Side-chain replacements in a minibinder for a bacterial small RNA 2'-O-methyltransferase

The target was a bacterial small RNA 2'-O-methyltransferase, possibly a single domain of it, with this sequence: MQHVIESRQRRRRRVVKQVDFQEHWAYEPVPGNDNVKTPLHEERLDAVTAKLLDSGAATVLDLGGGSGALLRRLVAEEQFARVLGIDTSAEALLRAERRLEAESDGGGPEWSLQHGSFTEPDESWAAFDVAAMVETIEHVPAEHLSRVERSVFTVTRPRVVVMTTPNREHNELYGLAEGELRHPDHEFEWCRSKFRVWATGVAERNGYEVAFEDVGRADPLLGSPTQMGVFRLQ

The starting binder had this sequence: MTVEEKLESMQRLFNEYGGSESGIKAEEAFQEIFERLSESDDPEEQKKLEAVLGNADRVERRVAYFIEEGYEDLEDLLERDFDSLV

Folding the sequences together gives this model.
């Protein structure tokens, strides 16, 4: 035990520097715990990939694909012939390209990356069977959601769209204050009823039917941390 | 909570995700940030260290969120959230 008579500032620095990081880190493996947690983002990607495979699709759009987390899973699936990742961030696309090139063995689908926005129509996207929108709409100003609807559901019209977004009701389990969002870059986070009303409206206006699933460990009252909508063109 | 107890709590968090890429990256980033802050003579960096130690429960929950979401540049996010905790 160290008791040093120094200024408050110097005492705080000495206390912190005396902490043995190696002892504390090495001590902390939970005995017998071989079943570590799967992070939520991996669970979402697994769930989305499963829906895309179940659709029987040969070609996939990854709308708002970021640094390629979903794309790397899609290129490992023999079912797909072609995948296209789309994002507004040139930096994210560079990271996606490096990731996909490092993991390529030459045997998977053809993949490509495009700088673009799912809020702006691109008629060439209509050539793809299905689309994924993983954690996307919450980054769009609410007054621009009609552009998302037009671009994705009116112009592109994939036969299946798989979409995920946060469940705001789950936020208090993340220690967030009332009204606080999970990430500063989110424009909104919707409760389950709001997402379902919006998605059902989009589906009805565009000739889709939508089904909903939860992703992640559910709380009995607050639901799962992620909500998923699966739109199927009728 | 003592400094040691706060560090043990963070280590238990990292052990929960220790088999995942994002959990490993988060542990490495936090360890490097904490060591840098602990060794710095910069008064502003010492304020960040004191904020971490004084707000350990919230910092732990925020780090857990970023692990869950697989953030690639966790060091920048942790520094931004540290500033918001003051």
């Amino acid at each position: 035990m160290q008791h040093v008579i120094e200024s408050r500032q110097r005492r705080r620095r000495r206390v912190v520097k005396q902490v043995d990081f190696q002892e504390h880190w090495a001590y902390e493996p939970v005995p017998g715990n071989d079943n570590v947690k799967t992070p939520l983002h991996e669970e979402r990607l697994d769930a989305v990939t499963a829906k895309l495979l179940d659709s029987g699709a040969a070609t996939v759009l990854d709308l708002g694909g970021g640094s390629g987390a979903l794309l790397r899973r899609l290129v490992a699936e023999e079912q797909f012939a072609r995948v296209l990742g789309i994002d507004t961030s040139a930096e994210a696309l560079l990271r996606a390209e490096r990731r996909l090139e490092a993991e390529s063995d030459g045997g998977g689908p053809e993949w490509s990356l495009q700088h673009g926005s799912f809020t702006e129509p691109d008629e060439s996207w209509a050539a793809f069977d299905v689309a994924a929108m993983v954690e996307t709409i919450e980054h769009v100003p609410a007054e621009h959601l009609s552009r998302v609807e037009r671009s994705v559901f009116t112009v592109t019209r994939p036969r299946v769209v798989v979409m995920t977004t946060p469940n705001r009701e789950h936020n208090e389990l993340y220690g967030l204050a009332e009204g606080e969002l999970r990430h500063p870059d989110h424009e909104f986070e919707w409760c389950r009823s709001k997402f379902r009303v919006w998605a059902t409206g989009v589906a009805e206006r565009n000739g889709y039917e939508v089904a909903f699933e939860d992703v992640g460990r559910a709380d009995p009252l607050l639901g799962s941390p992620t909500q998923m909508g699966v739109f199927r063109l009728q | 909570m003592t400094v040691e107890e706060k560090l043990e709590s963070m280590q238990r968090l990292f052990n929960e995700y220790g088999g995942s890429e994002s959990g490993i990256k988060a542990e490495e980033a936090f360890q490097e940030i904490f060591e840098r802050l602990s060794e710095s003579d910069d008064p502003e960096e010492q304020k960040k260290l004191e904020a971490v130690l004084g707000n350990a429960d919230r910092v732990e929950r925020r780090v857990a969120y970023f692990i869950e979401e697989g953030y690639e540049d966790l060091e920048d996010l942790l520094e931004r959230d540290f500033d918001s905790l003051v």

Every structure and every statement about binding here came from computation, and none from measurement.

The first candidate combined Gly70Ala and Arg80Tyr in the binder. Gly70, in the loop after helix 3, had hydrogen-bonded through its backbone to target His41, while Arg80, in helix 4, had only grazed target His183 and Pro184. Predicted binding was much weaker than for the starting design, and the model found no reliable placement for the binder. Glycine can adopt backbone angles that are unfavorable for alanine, so the loop may have been strained, but the tyrosine could also have been responsible.

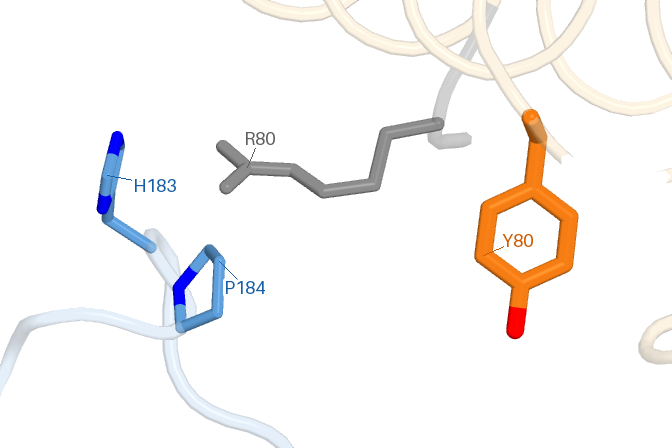
Arg80Tyr laid onto the earlier design's pose near target His183 and Pro184, with the old side chain gray, the new one orange and target residues blue. Each close-up shows one of several predicted models, with close polar atoms joined by dashes; some don't hold up in repeat predictions, and the text doesn't count them.

The next candidate carried Phe14Leu and Gln46Asn. Binder Phe14, in helix 1, had rested against target Trp25, and Gln46, in helix 3, had no consistent partner on the target. This pair was predicted to be very harmful, and no trustworthy complex emerged. Leucine offers a tryptophan less flat surface than phenylalanine does, and asparagine suits a helix less well than glutamine, so either replacement could have contributed.

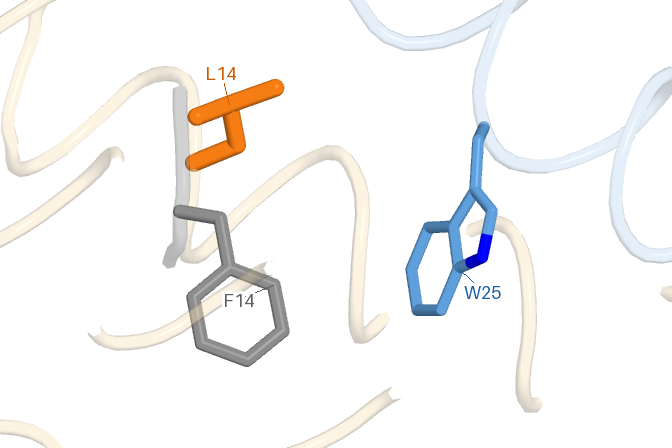
Phe14Leu laid onto the earlier design's pose, with target Trp25.

Ile67Arg replaced a helix 3 residue that had lain just within reach of target Pro39 and His41. By the model, the candidate was far less likely to bind, and its position on the target was uncertain. Such marginal contacts hardly explained the loss. The isoleucine may instead have supported the binder's own packing, a role poorly suited to a long, charged side chain.

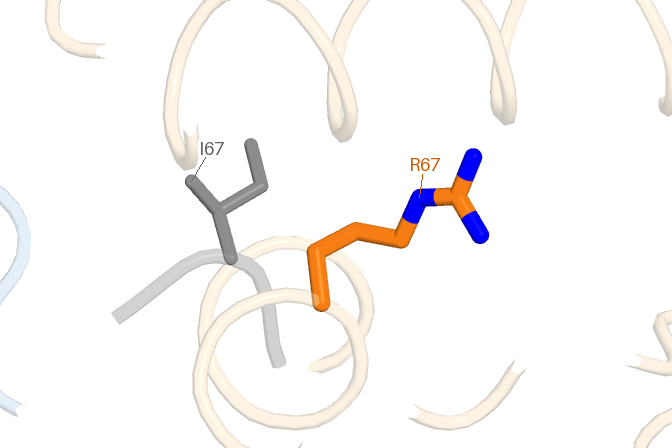
Ile67Arg laid onto the earlier design's pose, with no target residue near enough to be drawn.

Glu21Met altered helix 2 of the binder, where the glutamate had formed a salt bridge with target Arg72. The candidate was predicted to bind much worse and could not be docked with confidence. Uncharged methionine cannot make a salt bridge, which suggested that the charge pairing had helped to position the starting design.

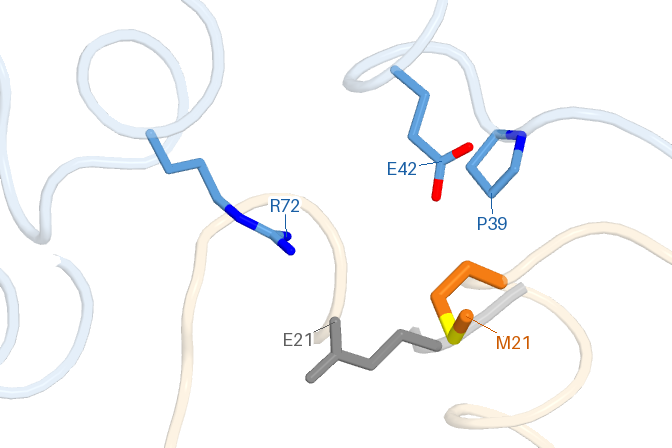
Glu21Met laid onto the earlier design's pose, with target Pro39, Glu42 and Arg72.

Ser38Ala removed a hydroxyl group from a helix 2 residue that had brushed target Lys17. Predicted binding was again much weaker, with no dependable arrangement of the two chains. The contacts gave no clear reason for so large an effect. The starting design remained the running best.

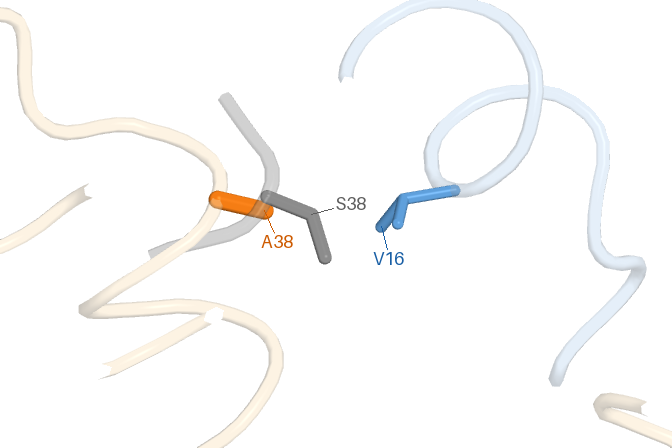
Ser38Ala laid onto the earlier design's pose, with target Val16.

Glu27Gln exchanged an acid for an amide in helix 2, where the glutamate had made only faint contact with target Trp25. This replacement was predicted to be very helpful, and the candidate became the running best. Gln27 hydrogen-bonded to the backbone of Trp25. A glutamine amide can donate a hydrogen bond to a backbone carbonyl, which a charged glutamate cannot, and this probably accounted for the gain. Elsewhere, binder Gln11 settled against target His24 and binder Ser22 against target His41, while the salt bridge to target Glu180 passed from binder Arg58 to Arg62.

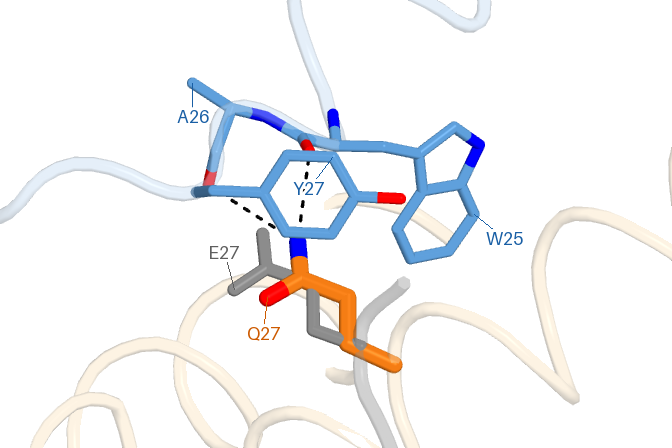
Glu27Gln, with target Trp25, Ala26 and Tyr27.

Leu77Ser was then made in the running best, at a helix 4 position that had packed against target His183 and Pro184. The model rated the candidate far less likely to bind. Ser77 kept no regular contact with the target, the binder shifted, and the bridge from binder Arg62 to target Glu180 was lost. The histidine and proline rings apparently needed a sizable nonpolar partner, which a small, polar serine could not provide.

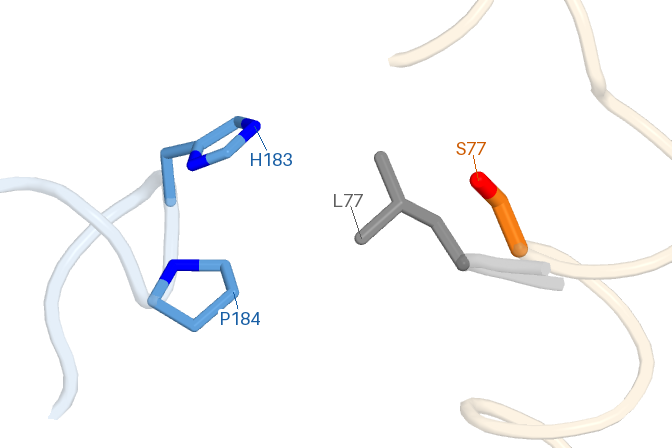
Leu77Ser, with target His183 and Pro184.

Another candidate joined Gln27Glu to Arg80Phe. Binder Gln27 had supplied the hydrogen bond to the backbone of target Trp25, and Arg80 had lightly touched target Pro184. Predicted binding was much weaker than for the running best. Glu27 lay against target Tyr27 without the hydrogen bond, and Phe80 scarcely reached target Glu180. Because position 27 had already been tested alone, the returning glutamate was a likely cause, although the phenylalanine may have added to the loss.

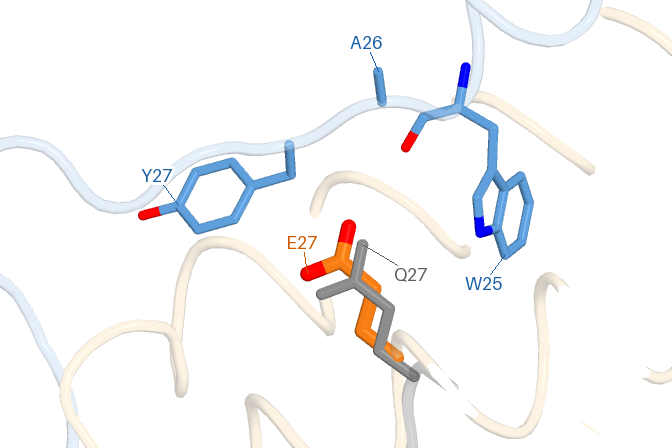
Gln27Glu, with target Trp25, Ala26 and Tyr27.

Ser9Arg and Tyr65Met were introduced together. Binder Ser9, in helix 1, had no stable target contact. Tyr65, in helix 3, had packed against target Tyr174, Leu176 and Arg182 and hydrogen-bonded to the backbone of Arg182. The candidate was predicted to bind better, and both replacements were carried forward in the new running best. Met65 kept the same packing partners without the hydrogen bond, and nearby binder Arg61 and Arg62 gained contact with target Tyr174 and Leu176, respectively. Flexible methionine may have let the helix fit this patch more closely. Arg9 likewise had no stable partner, but it could have stabilized its helix, so neither replacement could be given the credit alone.

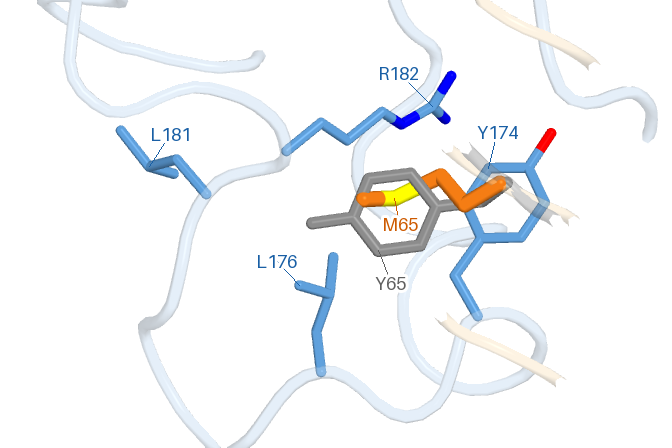
Tyr65Met, with target Tyr174, Leu176, Leu181 and Arg182.

Asp41Tyr was paired with Ile67Thr. Binder Asp41, in a loop, had just reached target Arg12, and Ile67 still skimmed target Pro39 and His41. Together they were predicted to be very harmful. Tyr41 found no lasting partner, Thr67 only grazed target His41, and the salt bridge between binder Glu16 and target Lys37 disappeared. As with arginine earlier, a more polar residue at position 67 may have disturbed the binder's packing, though the effect of the tyrosine was not separated out.

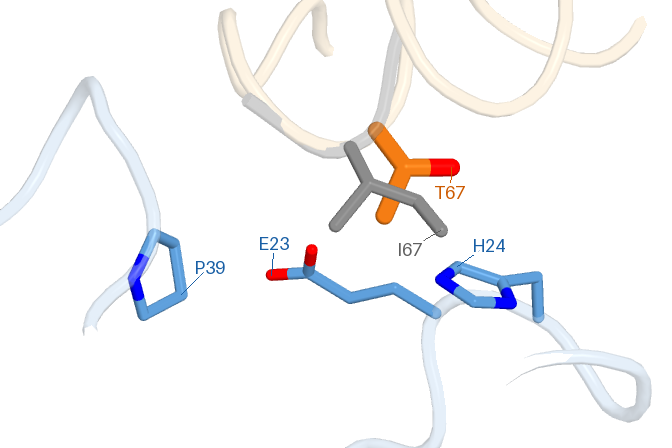
Ile67Thr, with target Glu23, His24 and Pro39.

The following candidate contained Asn15Ala and Ser20Asn. Binder Asn15, in helix 1, had made glancing contact with target Tyr27 and Val36, and Ser20, in the adjoining loop, had leaned on target Pro39. Predicted binding was about the same, so the running best was retained. Ala15 stayed at the fringe of the interface, while Asn20 kept the proline contact and added a hydrogen bond to target Glu42. A new hydrogen bond may bring little when its partners must give up bonds to water to form it.

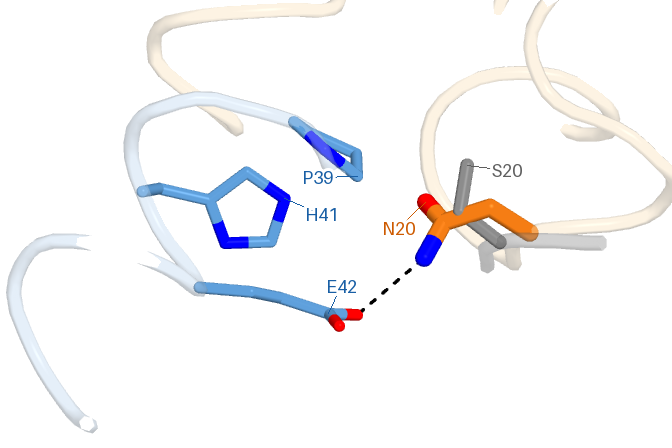
Ser20Asn, with target Pro39, His41 and Glu42.

Asp41Glu and Glu68Gln came next. Binder Asp41 had been only loosely associated with target Arg12, whereas Glu68, in helix 3, had packed against target Leu40 and hydrogen-bonded to the backbone at Leu40 and His41. The pair was predicted to be harmless but brought no clear gain, and it was not kept. Glu41 had no steady partner, and Gln68 preserved the glutamate's contacts. Those depended largely on backbone atoms and packing, which probably made the negative charge at position 68 dispensable.

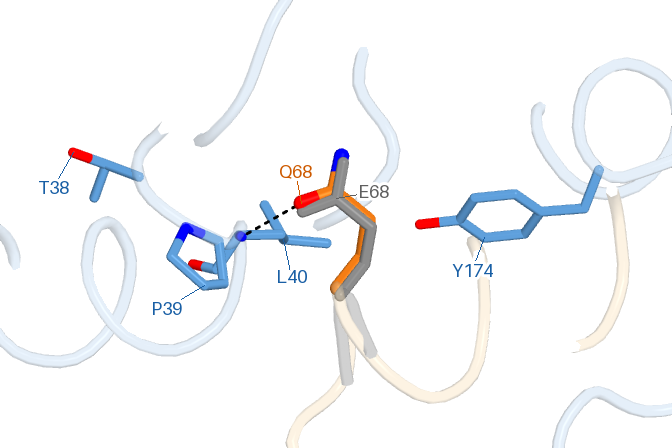
Glu68Gln, with target Thr38, Pro39, Leu40 and Tyr174.

Ser20Asn appeared again, now with Phe34Leu. Binder Ser20 had touched target Pro39, and Phe34, in helix 2, had packed against target Phe21. This candidate was predicted to bind far worse. The binder moved, leaving Asn20 barely in contact with target Tyr27. Leu34 still met Phe21, but binder Leu7 lost both that ring and target Trp25. Since Asn20 had been tolerated alongside Ala15, suspicion fell on the loss of the aromatic side chain at position 34, although that replacement was never tested alone.

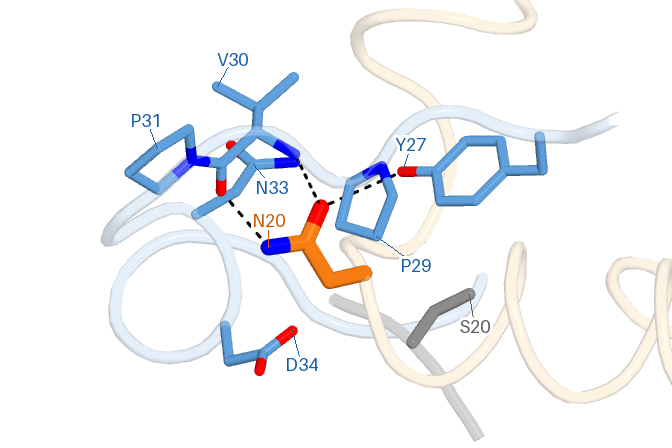
Ser20Asn, with the old binder laid onto the new pose and target Tyr27, Pro29, Val30, Pro31, Asn33 and Asp34 drawn.

Met10Lys and Asn15Tyr both changed helix 1 of the binder. Met10 had packed against target Trp25, and Asn15 had lain at the edge of target Tyr27 and Val36. By the model, binding became much less likely. The binder took up a different position, with Lys10 making no regular contact, Tyr15 resting on target Val30, and binder Leu7 and Gln11 parted from Trp25. A charge may have disrupted the nonpolar cluster around the tryptophan, or the bulky tyrosine may have drawn the helix aside.

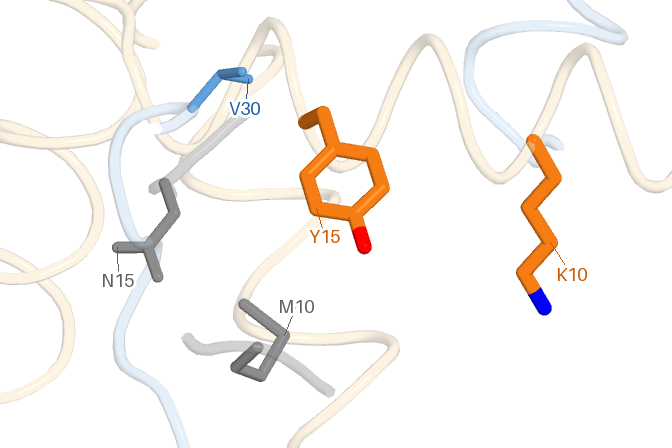
Asn15Tyr and Met10Lys, with the old binder laid onto the new pose and target Val30 drawn.

Gly18Arg placed a long side chain in the loop after helix 1, where the glycine had barely met target Tyr27 and Val36. The replacement was predicted to be very harmful. Arg18 packed against Tyr27, but the binder shifted, its Leu7 left target Phe21 and Trp25, and its Glu16 lost a backbone hydrogen bond to target Lys37. The loop probably needed the small size or backbone freedom of glycine.

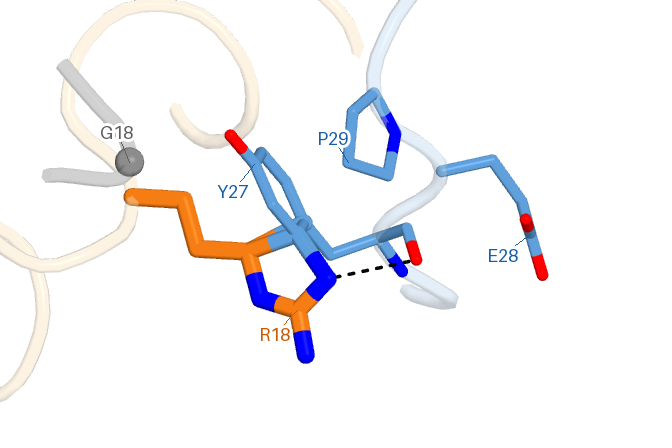
Gly18Arg, with target Tyr27, Glu28 and Pro29.

The best design overall carried Ser9Arg, Glu27Gln and Tyr65Met. It had a confidently modelled interface and was predicted to bind far better than the starting design. Its sequence was: MTVEEKLERMQRLFNEYGGSESGIKAQEAFQEIFERLSESDDPEEQKKLEAVLGNADRVERRVAMFIEEGYEDLEDLLERDFDSLV

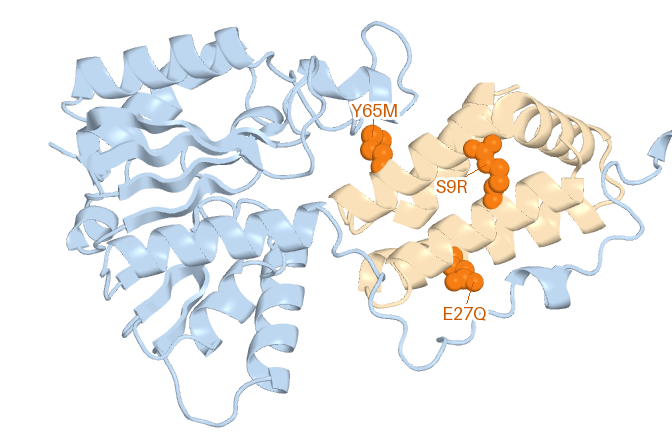
The whole final complex, with the target pale blue, the binder pale orange and the side chains that differ from the start as orange spheres.

The predictions favored a binder that covered target Phe21 and Trp25 with nonpolar and aromatic side chains, here Leu7, Met10, Phe14, Phe30 and Phe34, and that offered the backbone of Trp25 a neutral amide at position 27. Along target Lys37 to His41, they favored the backbone hydrogen bonds made by binder Glu16 and Glu68, with glutamine also tolerated at 68. Methionine at binder position 65 suited target Tyr174, Leu176 and Arg182, and leucine at 77 suited target His183 and Pro184. In the best design, salt bridges joined binder Glu16, Arg62, Glu69 and Glu72 to target Lys37, Glu180, Arg44 and Arg95, respectively.

The predictions argued against glutamate at binder position 27, serine at 77, and the replacements tried singly at Gly18, Glu21, Ser38 and Ile67, even though several of those residues had hardly touched the target. Less certainly, because the evidence came from paired replacements, they discouraged a charge at position 10, smaller side chains at 14 and 34, aromatic rings at 80, and the loss of Gly70.